Student: The target is a DUF4258 domain-containing protein from Alphaproteobacteria.

Target sequence: MHLTRHAEHRSIKRNIPMHVMDAIYEFGSPHPSRGLLSLTLDRKAIDLAAEDKVRRRHELCRYSGTYLIVDNEEQIVTVARRTRRFRH

Starting minibinder: MRSARSERMNRIYQEVFEQFPDLRDAFLRELEVLGERLPNFSPTLALRWAFREAVEGLPRRRRSEVLRARRRVRRAA

In silico complex, binder last:
């Protein structure tokens, strides 16, 4: 897994642990976006990455909706979290 | 141009399929589907996605066995 300096800086700023980044890269659900690929930590990805470990599932669920943007050279160019709907 | 990363990932999946030969046909089918839907994706991502879809179709215990085996093969590679 190869991060650009921009993506690395964002992962630190957003407190996204590397093990979560690895899980998204490995199991994220793919969606094409503007000629790049979005990989999202959705329920399916969490189920696969957790491997029946309850503690790991709980930790990954904290980052549900986080996604990576990957370019055609397999570099992670950014990381972001999906905007949650809030009733306030 | 073939990438070293893509060849490494191919070797990893081949070794996993030696341990779980039933998974190979499902993987190849998913890889063909991916190539038709998302033709411009990198080879390494295509392999990951195809593997992910094939493994999801297994019973829960088999999924855990396969994923542990891939982790061991990746660490050794």
């Amino acid at each position: 897994m190869h991060l650009t300096r921009h993506a690395e800086h964002r992962s630190i700023k957003r407190n996204i642990p590397m093990h979560v980044m690895d899980a998204i890269y490995e199991f994220g659900s793919p969606h094409p976006s503007r000629g790049l690929l979005s990989l999202t930590l959705d329920r399916k990805a969490i189920d696969l990455a957790a491997e029946d470990k309850v503690r790991r599932r709980h930790e990954l669920c904290r980052y549900s909706g986080t996604y990576l943007i990957v370019d055609n050279e397999e570099q992670i160019v950014t990381v972001a979290r999906r905007t949650r709907r809030f009733r306030h | 141009m073939r990438s070293a990363r893509s060849e490494r990932m191919n070797r990893i999946y081949q070794e996993v399929f030696e341990q779980f030969p039933d998974l190979r046909d499902a993987f190849l089918r998913e890889l063909e589907v991916l190539g038709e839907r998302l033709p411009n994706f990198s080879p390494t991502l295509a392999l990951r996605w195809a593997f992910r879809e094939a493994v999801e179709g297994l019973p829960r215990r088999r999924r855990s066995e396969v994923l542990r085996a891939r982790r061991r093969v990746r660490r050794a590679a």

All structures here are computed, and every change in binding reflects how a prediction model rates the interface, not a measurement.

In the first trial, what does R to H at binder position 70 do?

Tutor: It makes no real predicted difference. R70 forms a salt bridge with the target's E26, whereas histidine finds no steady partner and the binder shifts its pose. That bridge seems dispensable, and the starting sequence remains the working design.

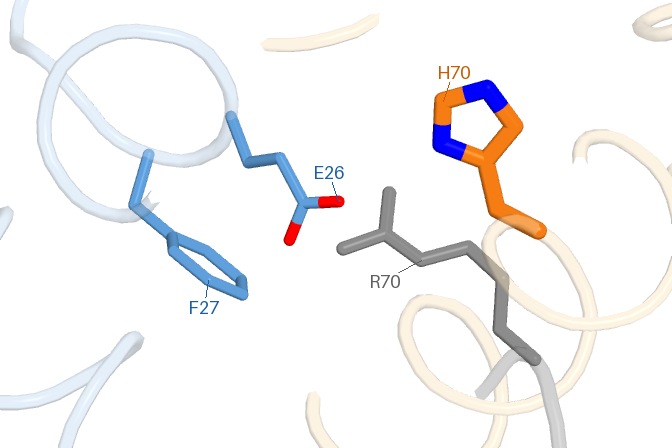
R to H at position 70 near the target's E26 and F27, with the old side chain gray, the new one orange and target residues blue. Here and below, any dashes link polar atoms that lie close in one sampled model; the text goes by what most predictions agree on, which may be fewer bonds.

Student: What about L to I at position 45?

Tutor: The two are about level in silico, so leucine stays. On helix 3, it rests against the target's Y25, L37 and V70. Isoleucine meets the target's E74 instead, while the binder's W49 picks up the target's P32 and L37, perhaps compensating.

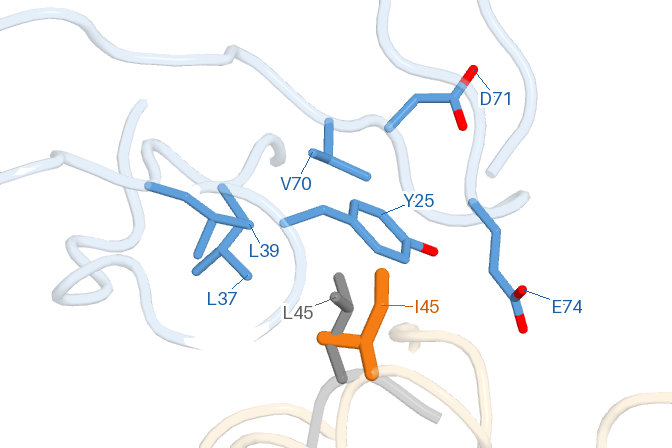
L to I at position 45, with the target's Y25, L37, V70 and E74.

Student: And R to K at position 74?

Tutor: Predicted binding is essentially unchanged. Both side chains are positive, and both pair with the target's E26. Arginine stays.

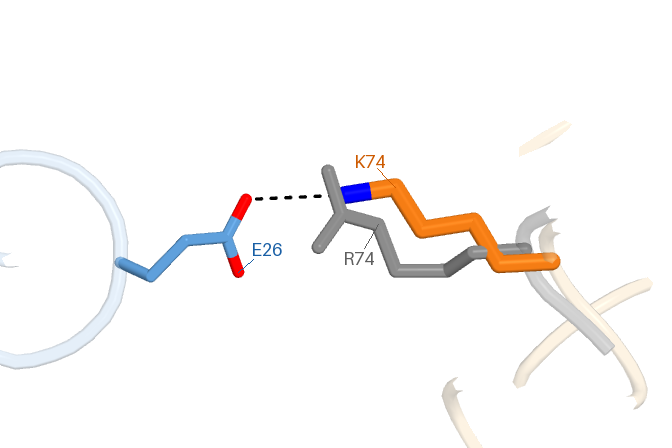
R to K at position 74, beside the target's E26.

Student: Suppose we combine E to R at position 53, E to K at position 56 and R to K at position 71.

Tutor: That underperforms in silico and is dropped. The binder's E53 and E56 form salt bridges with the target's K44, and its R71 with the target's E51. The variant has no reliable docked position. Placing two positive charges beside K44 plausibly causes repulsion, but no single mutation can be blamed.

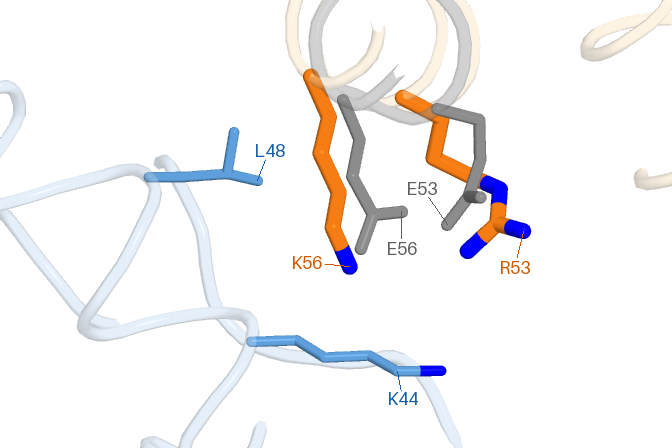
E to R at position 53 and E to K at position 56, near the target's K44 and L48.

Student: How does L to V at position 67 fare?

Tutor: It is predicted to strengthen binding and enters the working design. Both residues, on helix 4, lie against the target's F27 and E51. Elsewhere, the binder's S42 moves its hydrogen bond from the target's E74 to N72. The smaller side chain may let the binder settle differently, though the contacts offer no clear cause.

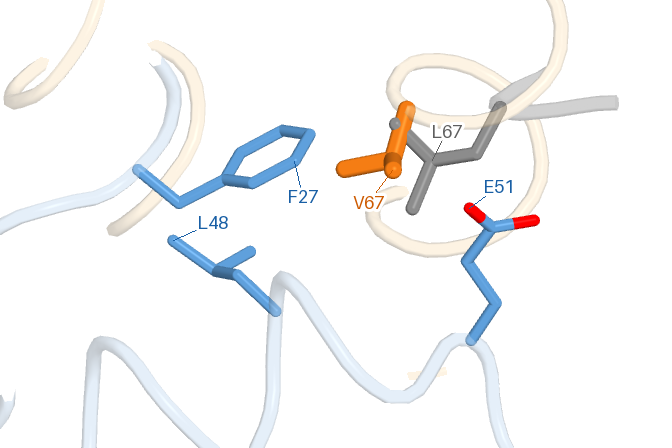
L to V at position 67, with the target's F27, L48 and E51.

Student: What happens with R to F at position 52?

Tutor: That is a predicted loss, so arginine stays. From helix 3, R52 hydrogen bonds to the target's S29 and the backbone of F27 and G28. Phenylalanine covers the same stretch but cannot make those bonds. A bulky ring pressed against unsatisfied polar groups may be the problem.

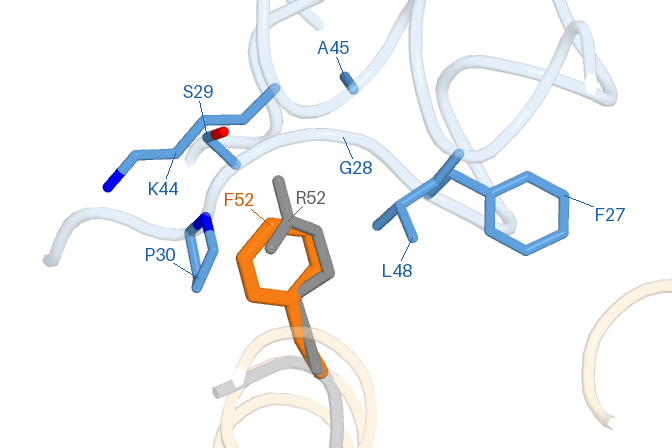
R to F at position 52, with the target's F27 through P30 and L48.

Student: And E to L at position 56?

Tutor: Leucine outperforms glutamate in silico and is carried forward. In the working design, E56 touches the target's K44 but no longer forms a salt bridge with it. Leucine keeps that contact and adds the target's L48, suggesting that a nonpolar group suits the patch made by L48 and the lysine's hydrocarbon stem. The binder's R5, S42 and T44 also regain polar bonds to the target's E74.

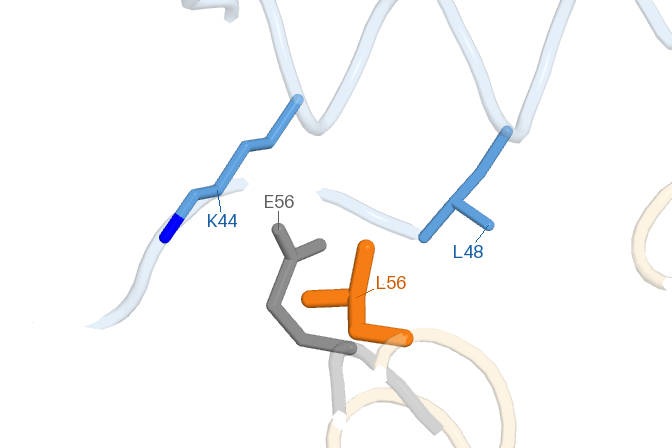
E to L at position 56, beside the target's K44 and L48.

Student: What about F to I at position 41, W to V at position 49 and S to A at position 64 together?

Tutor: The combination is superior by the score, and all three join the working design. In the loop, I41 retains phenylalanine's contact with the target's L37. V49 keeps the target's P30 but gives up tryptophan's reach to P32 and L37. A64 still sits against the target's E51 and D52, without serine's hydrogen bond to D52.

The binder's R52 also gains a salt bridge with the target's D42. Smaller side chains may allow a better fit, but the credit belongs to the set.

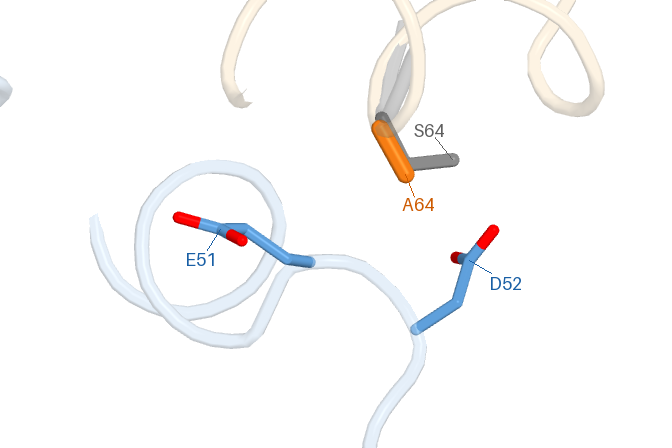
S to A at position 64, with the target's E51 and D52.

Student: Does L to W at position 38 change anything?

Tutor: The prediction hardly moves, and leucine stays. This loop residue touches the target's P32, and tryptophan extends the contact to P30, H31 and L37. Meanwhile, the binder's R48 loses its hydrogen bond to the target's Y25. Covering more surface does not automatically improve a design.

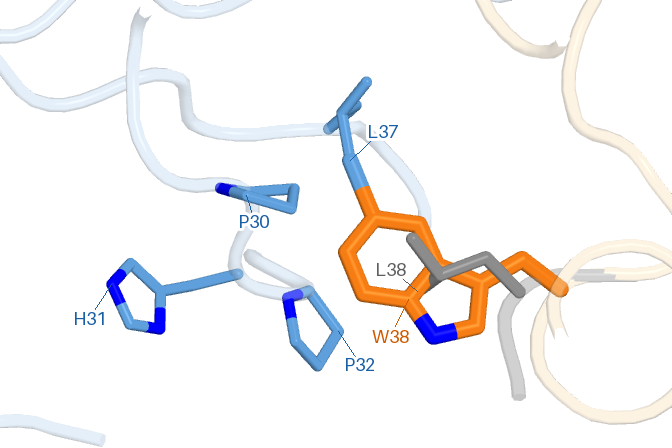
L to W at position 38, with the target's P30, H31, P32 and L37.

Student: And R to Y at position 60?

Tutor: It is a tie by the score, so it is not adopted. On helix 4, a salt bridge with the target's D47 gives way to a hydrogen bond with the target's R57, apparently an even trade.

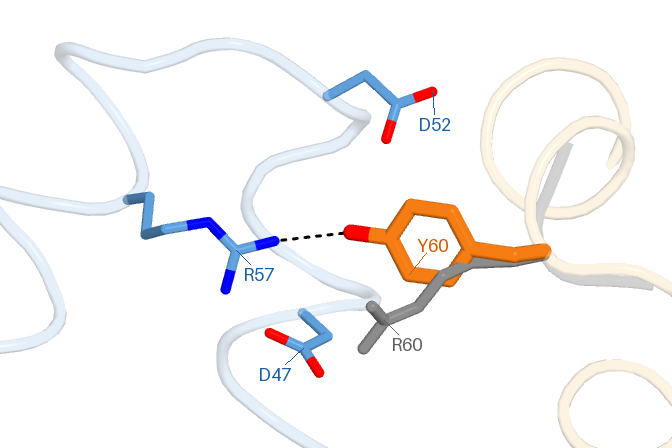
R to Y at position 60, near the target's D47, D52 and R57.

Student: What does L to F at position 56 do?

Tutor: It is predicted to weaken binding, so leucine remains. Phenylalanine touches the same target residues, K44 and L48, and may simply fit them less well. The binder's R48 loses its hydrogen bond to the target's Y25, but that also happens in the two preceding ties, so it is a poor explanation.

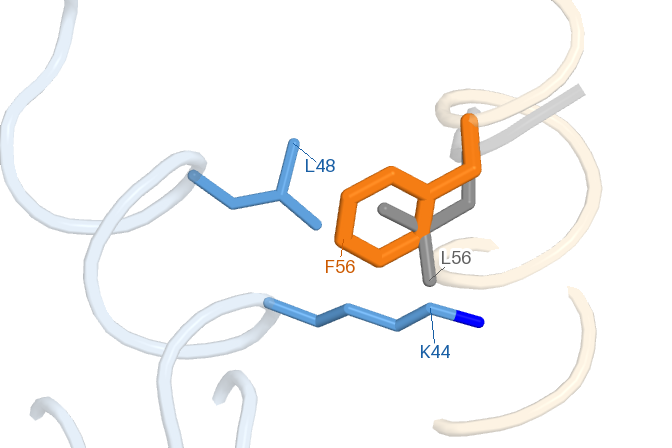
L to F at position 56, beside the target's K44 and L48.

Student: How about R to L at position 48?

Tutor: This brings a predicted gain and goes into the working design. Arginine, on helix 3, hydrogen bonds to the target's Y25 and forms a salt bridge with E26. Leucine just lies against Y25, and the binder's L45 regains its own contact with that tyrosine. A small hydrophobic cluster there seems worth more than the polar bonds, which must compete with water.

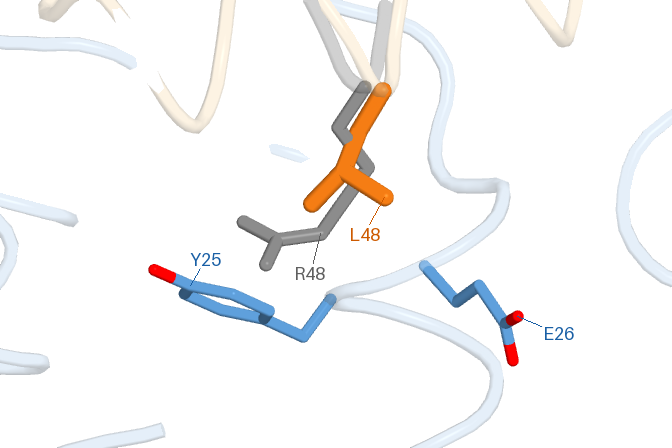
R to L at position 48, with the target's Y25 and E26.

Student: And P to D at position 43?

Tutor: Aspartate is inferior by the score and is discarded. Proline, at the start of helix 3, only grazes the target's E74, and aspartate has no lasting contact. The binder's R37 and I41 also lose their hold on the target's P30 and L37, respectively. Proline may brace the adjoining loop, or a negative charge may be unwelcome near E74.

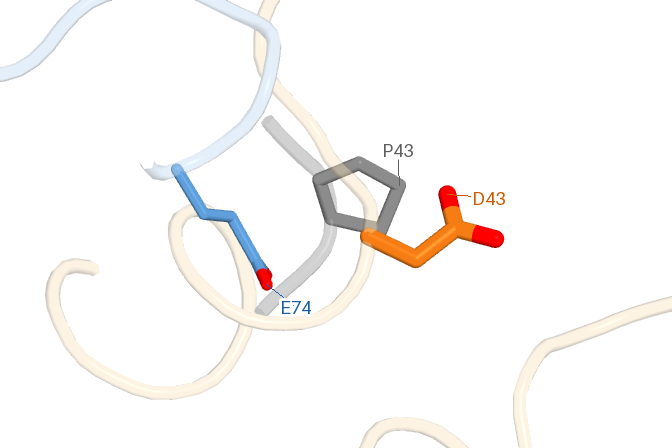
P to D at position 43, near the target's E74.

Student: What about N to G at position 40?

Tutor: It is neutral in silico, and asparagine stays. Either loop residue merely brushes the target's N72, so there is little contact to lose.

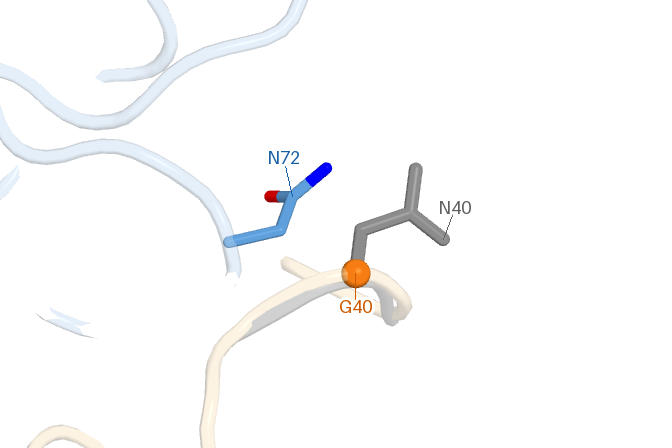
N to G at position 40, near the target's N72.

Student: Suppose we take R to H at position 5, T to Y at position 44 and R to N at position 68.

Tutor: Together they give a predicted loss and are set aside. On helix 1, R5 bonds to the target's H2 and E74, while histidine holds neither. Tyrosine still touches the target's E74 but lacks threonine's hydrogen bonds to it. R68 hydrogen bonds to the backbone of the target's E51, a residue asparagine scarcely reaches. Several polar links vanish at once, so their individual costs are unknown.

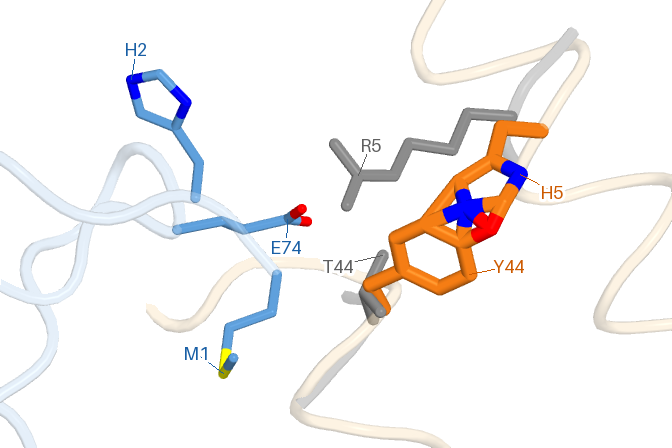
R to H at position 5 and T to Y at position 44, with the target's M1, H2 and E74.

Student: What does R to K at position 74 do in the current working design?

Tutor: Again, predicted binding holds steady. Lysine preserves the salt bridge with the target's E26, and arginine is retained.

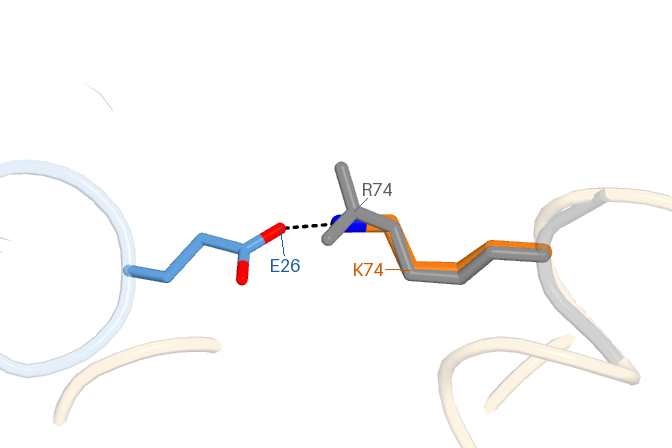
R to K at position 74, with the target's E26.

Student: And L to A at position 34, T to Y at position 44 and R to Y at position 70?

Tutor: They perform about as well as the working design in silico, and none is kept. Position 34, on helix 2, has no steady target contact either way. Y44 again gives up the hydrogen bonds to the target's E74. Y70 replaces the salt bridge to the target's E26 with a hydrogen bond and also touches F27. So tyrosine at position 44 is tolerable, at least in this company.

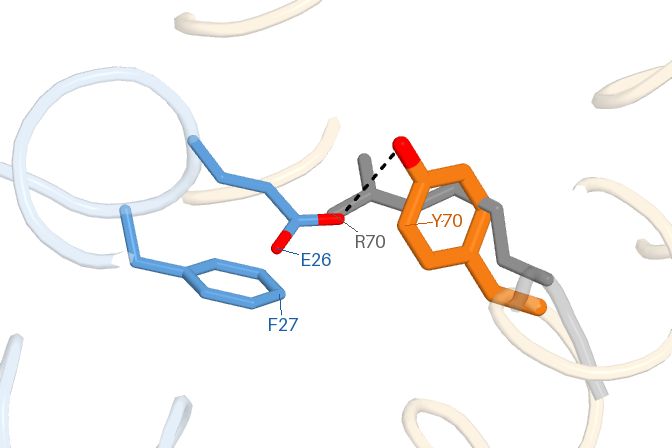
R to Y at position 70, with the target's E26 and F27.

Student: How do L to I at position 38, V to I at position 55 and R to A at position 68 fare?

Tutor: The set underperforms in silico and is left behind. I38 keeps the target's P32 and L37 but loses P30, which leucine now reaches. I55 touches the target's L48 just as valine does. A68 loses the hydrogen bond to the target's E51 backbone. Both trials that replace the binder's R68 lose ground, which hints that it matters, but neither isolates it.

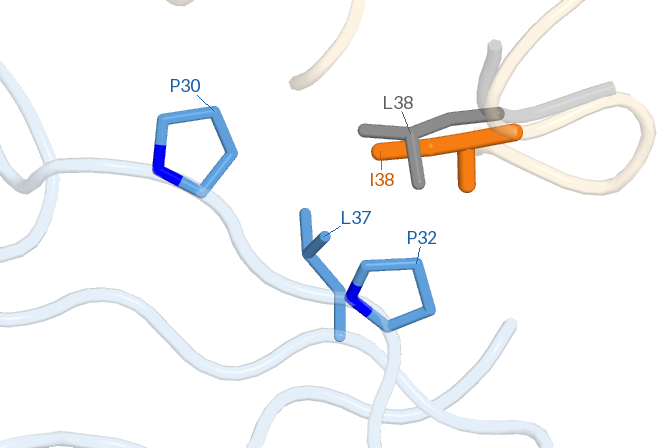
L to I at position 38, with the target's P30, P32 and L37.

Student: What about R to S at position 52?

Tutor: There is no clear predicted change, so arginine stays. Serine gives up the hydrogen bond to the target's F27 backbone and the salt bridge with D42, and hardly touches the surface. New salt bridges, from the binder's E53 to the target's K44 and the binder's R71 to the target's E26, may compensate. Lost arginine bonds alone therefore may not explain the phenylalanine result. The ring's bulk could matter, although the working design has changed since then.

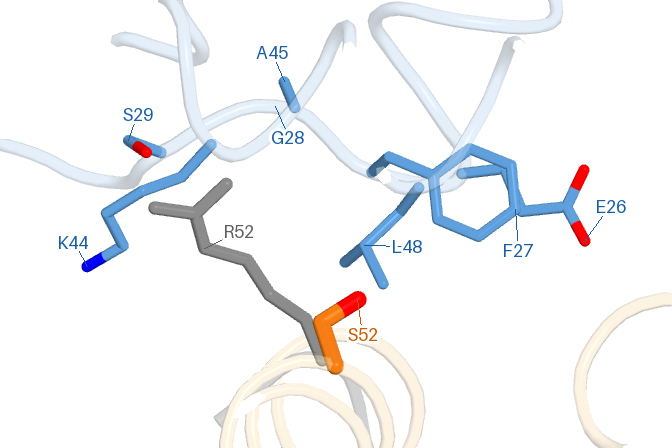
R to S at position 52, with the target's E26 through S29 and L48.

Student: Which design is best overall?

Tutor: The working design, with F to I at position 41, R to L at position 48, W to V at position 49, E to L at position 56, S to A at position 64 and L to V at position 67. It shows a large predicted gain over the start, and its interface is modelled with confidence.

Final sequence: MRSARSERMNRIYQEVFEQFPDLRDAFLRELEVLGERLPNISPTLALLVAFREAVLGLPRRRRAEVVRARRRVRRAA

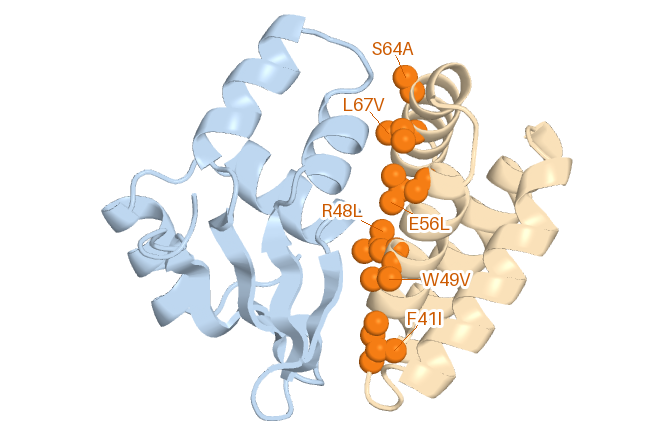
The whole final complex, with the target pale blue, the binder pale orange and side chains that differ from the start as orange spheres.

Student: So what does this target want from a binder?

Tutor: The predictions favor modestly sized nonpolar side chains along helices 3 and 4. The best support is for leucine at binder position 48 against the target's Y25, leucine at 56 against the target's K44 and L48, and valine at 67 against the target's F27 and E51. The binder's L38, I41, L45 and V49 cover the target's Y25, P30, P32, L37 and V70, with I41, V49 and A64 supported only as a group.

Polar contacts complete the modelled interface. The binder's R5, S42 and T44 engage the target's E74, and its R68 and R71 engage E51. The binder's R70 and R74 pair with the target's E26, though histidine is tolerated at 70 and lysine at 74. At binder position 52, arginine or serine will do.

The predictions argue against phenylalanine at binder positions 52 and 56 and aspartate in place of P43. More tentatively, they discourage adding positive charges opposite the target's K44 or removing the binder's R68.